Interviewer: The target is a bacterial transposon-transfer assisting protein: MKNFTVEEINLMCCFNTSSRKRLIDDMKSVTLNDMDGEIAELMYKTVRKLEAMTDAEFEELYIMPDGMVDD

The starting design is an antibody Fv, numbered sequentially along each chain: VH: QVQLQESGPGLVKPSETLSLTCTVSGGSSSIKYYTWIRQPPGKGLEWIGYISKSGSTKYNPSLKSRVTISVDTSKSQFSLKLSSVTAADTAVYYCATTPDDSGSNNLEIDVWGHGTTVTVSS VL: DIQMTQSPSSVSASVGDRVTITCRASQGIIFKLAWYQQKPGKAPKLLIYAAFRLQSGVPSRFSGSGSGTDFTLTISSLQPEDFATYYCQQYYSTPWTFGQGTKVEIK

This is the structural model for those sequences.
Amino acid sequence: MKNFTVEEINLMCCFNTSSRKRLIDDMKSVTLNDMDGEIAELMYKTVRKLEAMTDAEFEELYIMPDGMVDD
Amino acid sequence: QVQLQESGPGLVKPSETLSLTCTVSGGSSSIKYYTWIRQPPGKGLEWIGYISKSGSTKYNPSLKSRVTISVDTSKSQFSLKLSSVTAADTAVYYCATTPDDSGSNNLEIDVWGHGTTVTVSS
Amino acid sequence: DIQMTQSPSSVSASVGDRVTITCRASQGIIFKLAWYQQKPGKAPKLLIYAAFRLQSGVPSRFSGSGSGTDFTLTISSLQPEDFATYYCQQYYSTPWTFGQGTKVEIK
Repeated sequence: MKNFTVEEINLMCCFNTSSRKRLIDDMKSVTLNDMDGEIAELMYKTVRKLEAMTDAEFEELYIMPDGMVDD
Repeated sequence: QVQLQESGPGLVKPSETLSLTCTVSGGSSSIKYYTWIRQPPGKGLEWIGYISKSGSTKYNPSLKSRVTISVDTSKSQFSLKLSSVTAADTAVYYCATTPDDSGSNNLEIDVWGHGTTVTVSS
Repeated sequence: DIQMTQSPSSVSASVGDRVTITCRASQGIIFKLAWYQQKPGKAPKLLIYAAFRLQSGVPSRFSGSGSGTDFTLTISSLQPEDFATYYCQQYYSTPWTFGQGTKVEIK
């Protein structure tokens, strides 16, 4: 449940990560019609994982782009 | 509302250290990353490196550790030092910032300074 | 390092034309791509971030699309103030890298 891939973490960083619900809503608001199929699948899988977890589990995540400076 | 202004010598001799300061003004918004970028005459943009507000740095490996970027948040300034300069370091130098955008970690560079020309010449 | 390749290097266009500029990354960058406009003697100005998000204050005739490795900047109806050089830039991994630029000039 808590195992997001590096690609999934990097995807989530492009959206509002202030809460699980806001992240899901922000990701769902993006129109997928013009999106590369692999990225659309990544979006779908990431949203499914977020929907399957609790808000408490989400609050334990550290969502920071891989390879960036520590904050 | 954030505004940036580069300052420092426009002429630097070969083998010496180029030293620039960027003064940040125009708001209380948080800044996540402080970045230096340069553009040689008639050429494209080259990322030099950044420093986070906590002091963590990343530098372009092409500059072979000649680079030091530092930040002084109490003075609203950050700086670039580039050691052992050659004519290849002649460029317009820009400071730039990434906002601390609540709720996301996009790393867009939204504010740029005006640029300062640095010429490396004997 | 991720190489960014822009196409075309230049385009001659008239006011009102639809202009399309492409940017290709040497490896996947998801949506971590920005577009900048630069006029002679001026600093770059952010137009688009996250491949598709319009920066505040940027006219809606500018739009971005693409994901993964292939990205597009579109100007739906070119205006006189849009003659400039345009750069893409990835921020997926360091070093951050820019495309070589596309000059949009008056035909």

How does it sit?

Designer: Every structure and binding outcome here is computed rather than measured. In CDR-H3, heavy G103, N105 and N106 hydrogen-bond to the backbone of target T17, I63, C13 and C14, while heavy Y50 and L107 rest against target M68. Light I30, F31, K32 and Y92 cover a patch formed by target N10, L11, C14, M35 and I39. Light F52 meets target V30, and light R53 forms a salt bridge with target D26.

Interviewer: What would you expect from heavy G103N as a first step?

Designer: Stronger predicted binding, so it becomes the best design so far. Asparagine keeps glycine's backbone hydrogen bond with target T17, and heavy K32 gains a salt bridge to target D70. A less flexible residue may steady the loop, though the local contacts don't establish that.

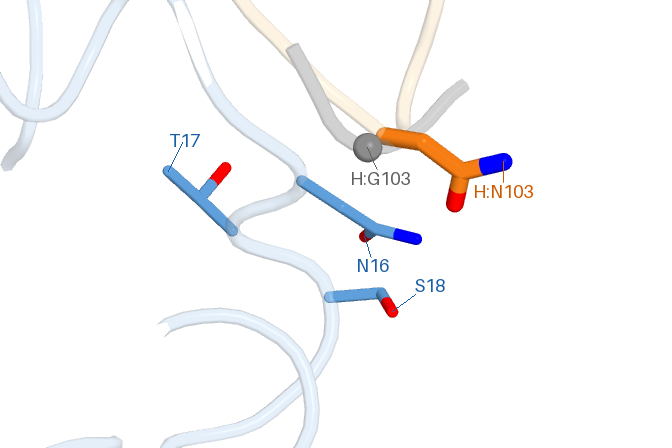
Heavy G103N beside target N16, T17 and S18, with the old side chain gray, the new one orange and target residues blue. The close-ups each come from a single predicted structure, whose polar contacts are dashed; only those that persist from model to model count as bonds in the text.

Interviewer: Does heavy N106S disrupt the association?

Designer: Yes, the prediction is weaker, so the asparagine stays. Its backbone bonds to target C13, which serine only grazes. Heavy N103 also loses its bond to target T17, although heavy N105 picks that residue up. The shorter side chain seems to let the loop slip.

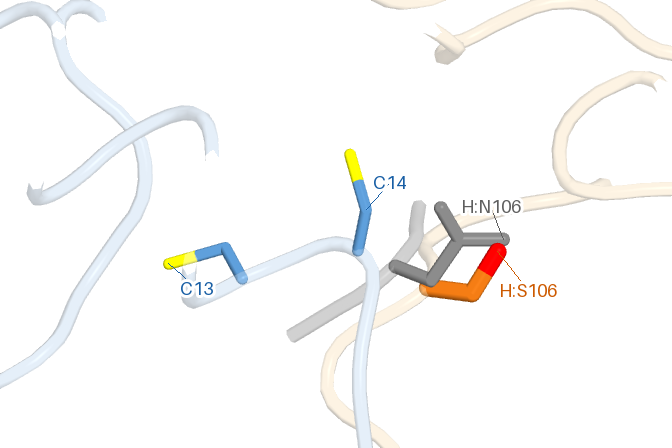
Heavy N106S with target C13 and C14.

Interviewer: Does heavy S56R bind less or more avidly than the best design so far?

Designer: About equally in the prediction, and it isn't kept. In CDR-H2, serine lies against target V69, whereas arginine reaches D70 and forms a salt bridge with D71. Heavy S54 loses its hydrogen bond to that same aspartate, so the gain may just be a trade.

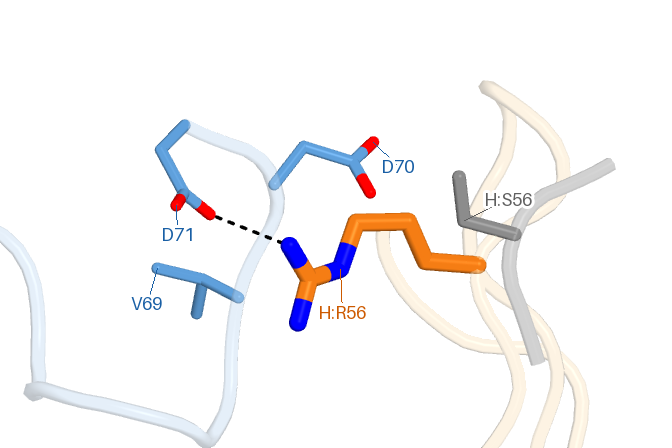
Heavy S56R with target V69, D70 and D71.

Interviewer: How would light W96Y change the interaction?

Designer: It is predicted to weaken it, so tryptophan remains. That large CDR-L3 ring leans on target M68. With tyrosine the model finds no reliable binding arrangement, so I can only suspect that the smaller ring supports the interface less well.

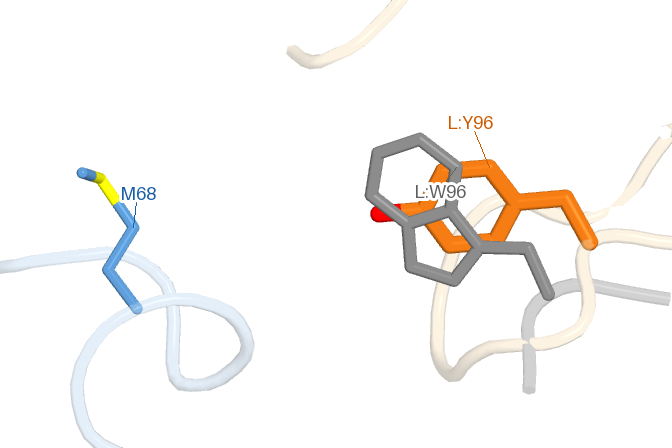
Light W96Y with target M68.

Interviewer: Describe how heavy S104G binds compared with the best design so far.

Designer: More weakly, by the model, and it is dropped. Both residues only brush target C13, F15 and T17, but heavy K32 and S54 lose their links to target D70 and D71. Glycine may loosen the loop, with effects felt farther away.

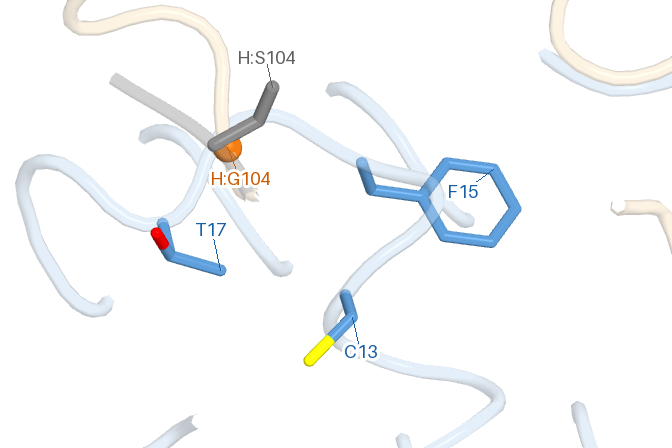
Heavy S104G with target C13, F15 and T17.

Interviewer: What would you expect from light Y92R?

Designer: Stronger computed binding, and it is carried forward. Tyrosine lies against target N10. Arginine keeps that contact, adds salt bridges to target E7 and D71, and hydrogen-bonds to the backbone of V69. Positive charge plausibly suits these acidic neighbors. Heavy-chain contacts also move from target D70 and D71 toward the backbone of P65 and D66.

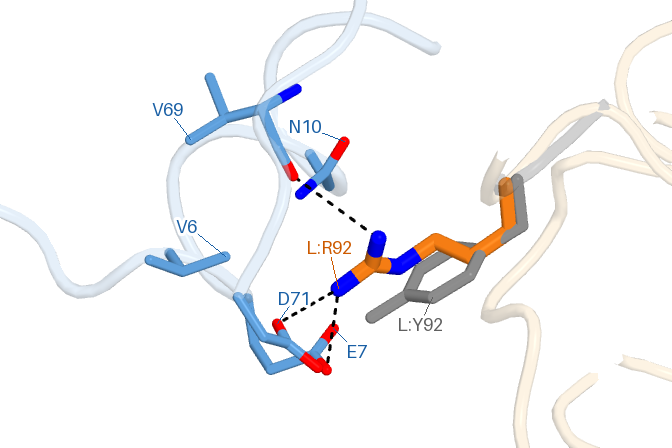
Light Y92R with target V6, E7, N10, V69 and D71.

Interviewer: Does heavy S102F disrupt binding?

Designer: No, predicted binding is about the same, and serine stays. Serine skims target T17 and S18, while phenylalanine skims M64, so the ring finds little to bury itself against. Heavy N103 gains a hydrogen bond to target T17, but heavy N106 loses one to C13.

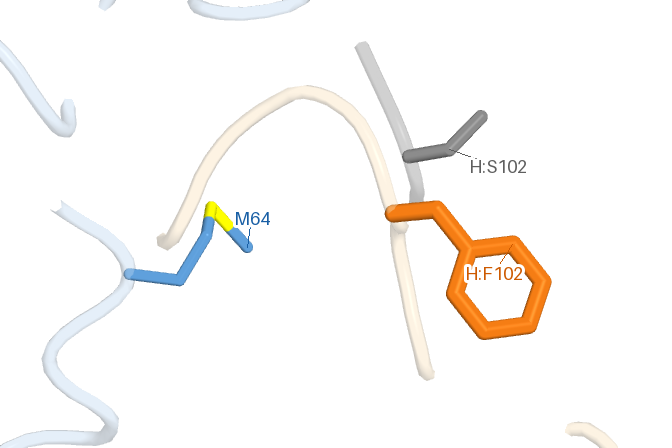
Heavy S102F with target M64.

Interviewer: Is heavy S104T/N105P a less or more avid binder?

Designer: Less avid in the model, so neither mutation is kept. Threonine, like serine, makes only glancing contact. Proline rests against target C13, T17 and P65, but the backbone bond from heavy N105 to C13 is gone, as is the one from heavy N106 to C14. Proline has no backbone NH and restricts loop shape, which could matter, but the two mutations can't be separated here.

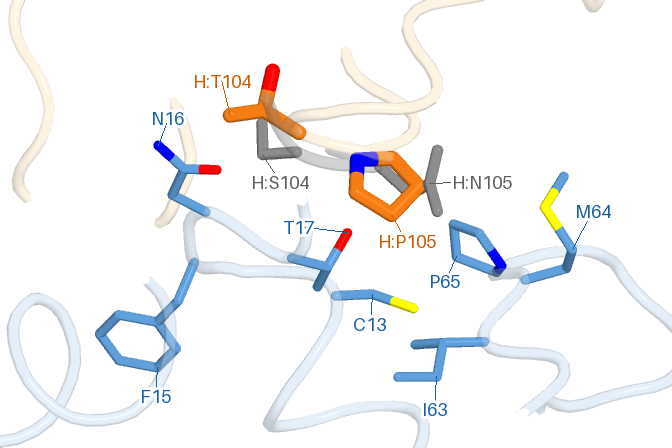
Heavy S104T/N105P with target C13, F15, N16, T17, I63, M64 and P65.

Interviewer: How would light F52W change the interaction?

Designer: It probably wouldn't, going by the prediction, so phenylalanine stays. Either ring sits against target V30, and heavy Y33 loses a contact with target D66. The extra aromatic surface apparently finds nothing more to cover.

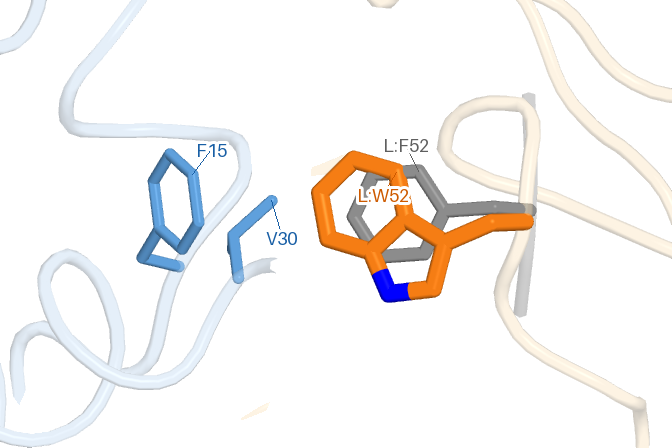
Light F52W with target F15 and V30.

Interviewer: Describe how light I30Q compares.

Designer: It is predicted to bind more tightly and becomes the best design so far. Isoleucine touches target N10, L11 and I39, while glutamine keeps only N10, and the binder shifts position. Heavy N103 gains contacts with target N16 and T17, and heavy N105 with P65, while heavy K32 and Y33 let go of P65 and D66. Giving up a hydrophobic contact may allow CDR-H3 to seat better.

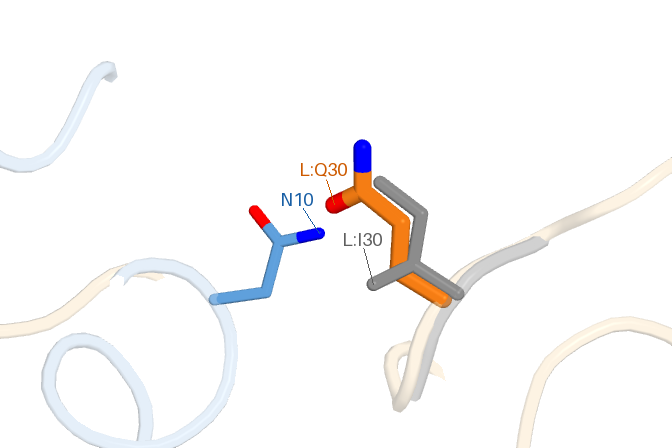
Light I30Q with target N10, the old binder laid onto the new pose.

Interviewer: What would you expect from light F31Y/R92K?

Designer: Stronger modelled binding, so both are carried forward. Tyrosine covers target N10, L11 and C14 just as phenylalanine does. Arginine by now only grazes target D71, and lysine has no consistent partner. The gains lie elsewhere: heavy S102 and S104 form backbone hydrogen bonds with target M68 and G67, and light F52 reaches C14. Neither mutation can be credited alone.

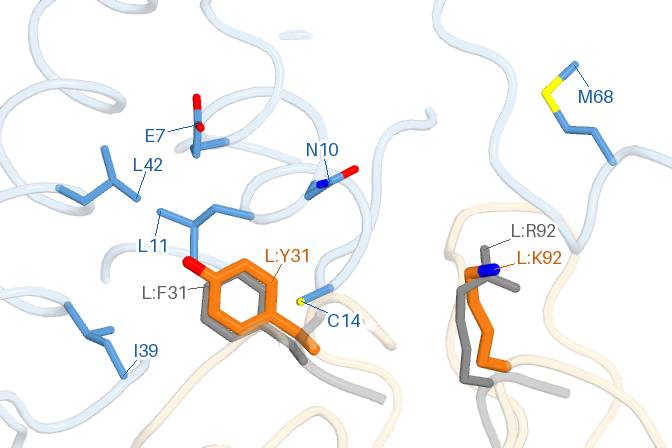
Light F31Y/R92K with target E7, N10, L11, C14, I39, L42 and M68.

Interviewer: Does heavy S104Y disrupt the association?

Designer: Yes, severely in the prediction, and it is discarded. Serine's backbone bonds to target G67, whereas tyrosine holds no stable contact. Heavy S102, N103 and N105 also lose hydrogen bonds to target M68, T17 and C13. Since glycine also fares worse, this position seems to need something small without being too flexible.

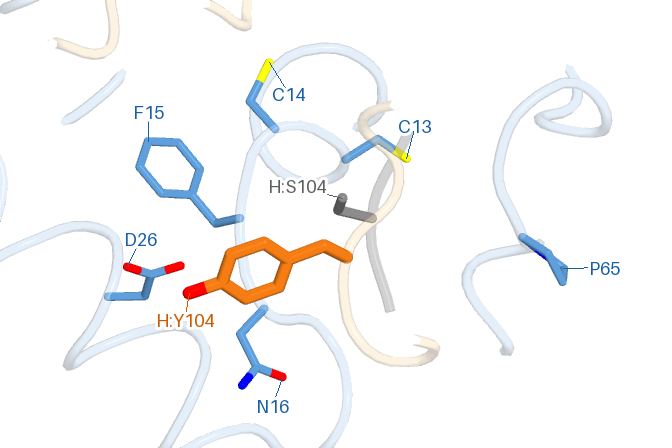
Heavy S104Y with target C13, C14, F15, N16, D26 and P65.

Interviewer: Does heavy N105K bind less or more avidly?

Designer: Less avidly, as computed, so asparagine stays. Lysine preserves the backbone bond to target C13 and the contact with P65, but loses asparagine's hydrogen bond to the D66 backbone. The binder shifts, and heavy S102 and S104 release target M68 and G67. The short amide may help hold that stretch in place.

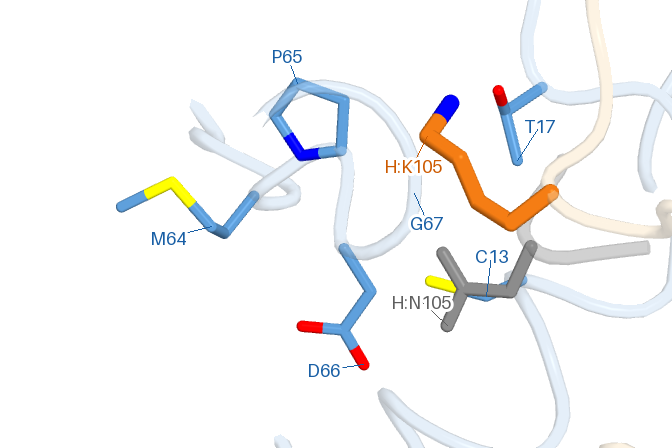
Heavy N105K with target C13, T17, M64, P65, D66 and G67.

Interviewer: How would heavy N103D change the interaction?

Designer: It is predicted to weaken it greatly, and it isn't kept. Asparagine nestles against target N16 and S18 and bonds to T17. Aspartate ends up near target D26 in a shifted pose, and the loop's backbone bonds to target C13, G67 and M68 vanish. The two side chains are nearly the same shape, so charge repulsion is a likely cause.

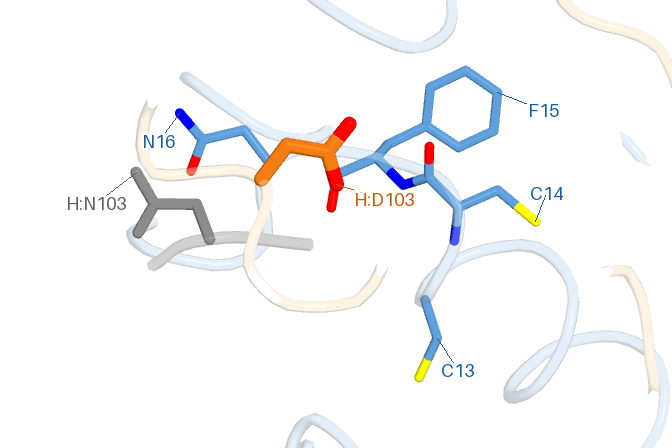
Heavy N103D with target C13, C14, F15 and N16, the old binder laid onto the new pose.

Interviewer: Describe how heavy N105R binds compared with the best design so far.

Designer: More weakly in the model, so it is set aside. Arginine holds target C13 but gives up asparagine's contacts with P65 and D66, and heavy S102 loses its bond to M68. As with lysine, a long positive side chain seems a poor substitute for the compact amide, even beside an aspartate.

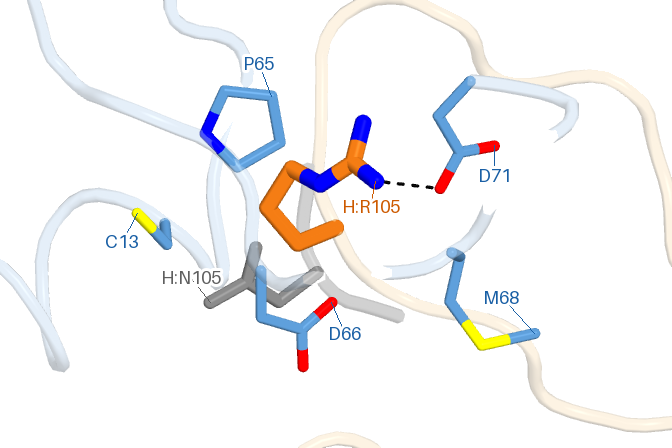
Heavy N105R with target C13, P65, D66, M68 and D71.

Interviewer: What would you expect from heavy N103L?

Designer: Weaker predicted binding, so asparagine remains. Leucine keeps the same contacts with target N16, T17 and S18, and light S67 even gains a hydrogen bond to target E7, so the contacts don't explain the loss. Perhaps this polar patch prefers a neutral polar neighbor.

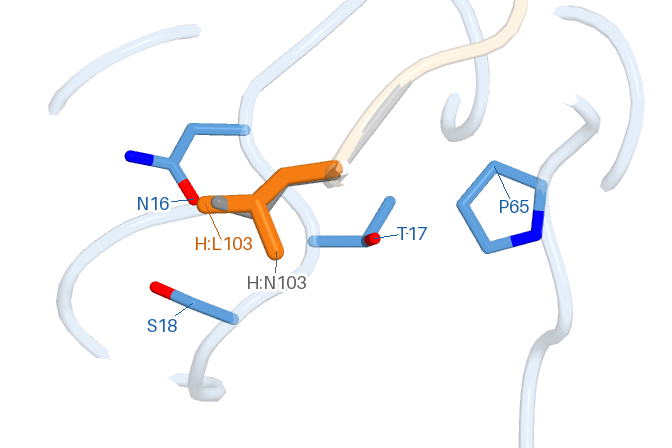
Heavy N103L with target N16, T17, S18 and P65.

Interviewer: Does heavy D101E disrupt binding?

Designer: No, computed binding is essentially unaffected, and the mutation isn't adopted. Aspartate just brushes target G67, and glutamate has no lasting contact. Lengthening an acid at the edge of the interface appears to matter little.

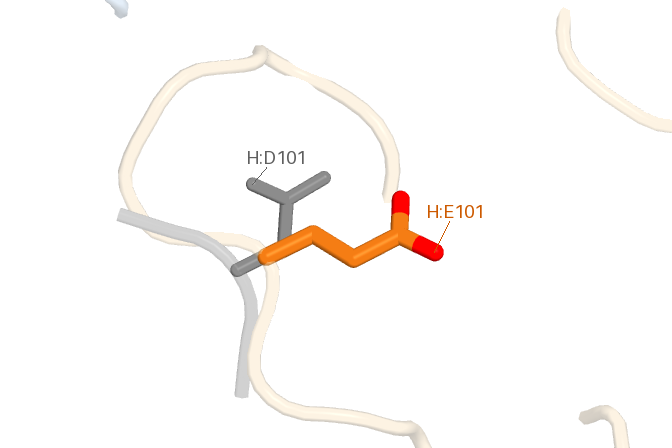
Heavy D101E, with no target residue close enough to be drawn.

Interviewer: Does light R53K bind less or more avidly?

Designer: Far less avidly in the prediction, so arginine stays. Lysine still hydrogen-bonds to the backbone of target C14 and lies against F15, but the salt bridge to D26 is lost, along with the bonds from heavy S102 and S104 to target M68 and G67. Arginine's longer, forked side chain can probably span C14 and D26 in a way that lysine's single amine cannot.

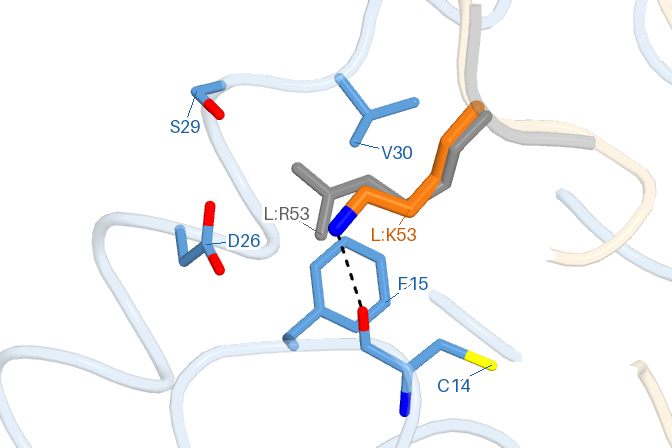
Light R53K with target C14, F15, D26, S29 and V30.

Interviewer: Which design comes out best overall?

Designer: The one with heavy G103N and light I30Q/F31Y/Y92K. It is predicted to bind far better than the starting design, with a confidently modelled interface.

Its sequence is: VH: QVQLQESGPGLVKPSETLSLTCTVSGGSSSIKYYTWIRQPPGKGLEWIGYISKSGSTKYNPSLKSRVTISVDTSKSQFSLKLSSVTAADTAVYYCATTPDDSNSNNLEIDVWGHGTTVTVSS VL: DIQMTQSPSSVSASVGDRVTITCRASQGIQYKLAWYQQKPGKAPKLLIYAAFRLQSGVPSRFSGSGSGTDFTLTISSLQPEDFATYYCQQYKSTPWTFGQGTKVEIK

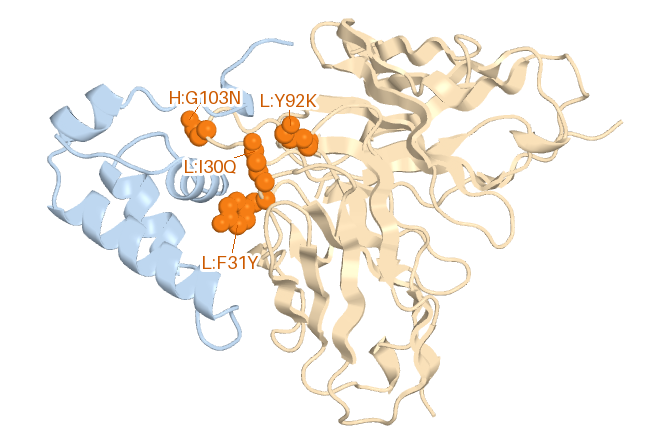
The whole final complex, with the target pale blue, the binder pale orange and side chains that differ from the start as orange spheres.

Interviewer: So what does this target want from a binder?

Designer: The predictions favor a CDR-H3 that hydrogen-bonds to the target's backbone on both sides, at C13, C14 and T17 and along D66 to M68. Heavy S102 through N106 carry that network, doing best with neutral polar asparagines at 103, 105 and 106 and a small serine at 104.

On the light chain, they favor arginine at 53 to link target C14 and D26, and aromatic rings at 31 and 52 over target L11 and C14, with light F52 also covering F15, M35 and I39. Light K32 pairs with target D66. Glutamine does better than isoleucine at light 30, and tryptophan better than tyrosine at light 96. Positive charge at light 92 helps when introduced, though it has no steady partner in the final design.

They disfavor an acid or leucine at heavy 103, glycine or a bulky ring at heavy 104, long positive side chains at heavy 105, serine at heavy 106 and lysine at light 53. Larger side chains at heavy 56, 101 and 102 or light 52 bring no predicted gain.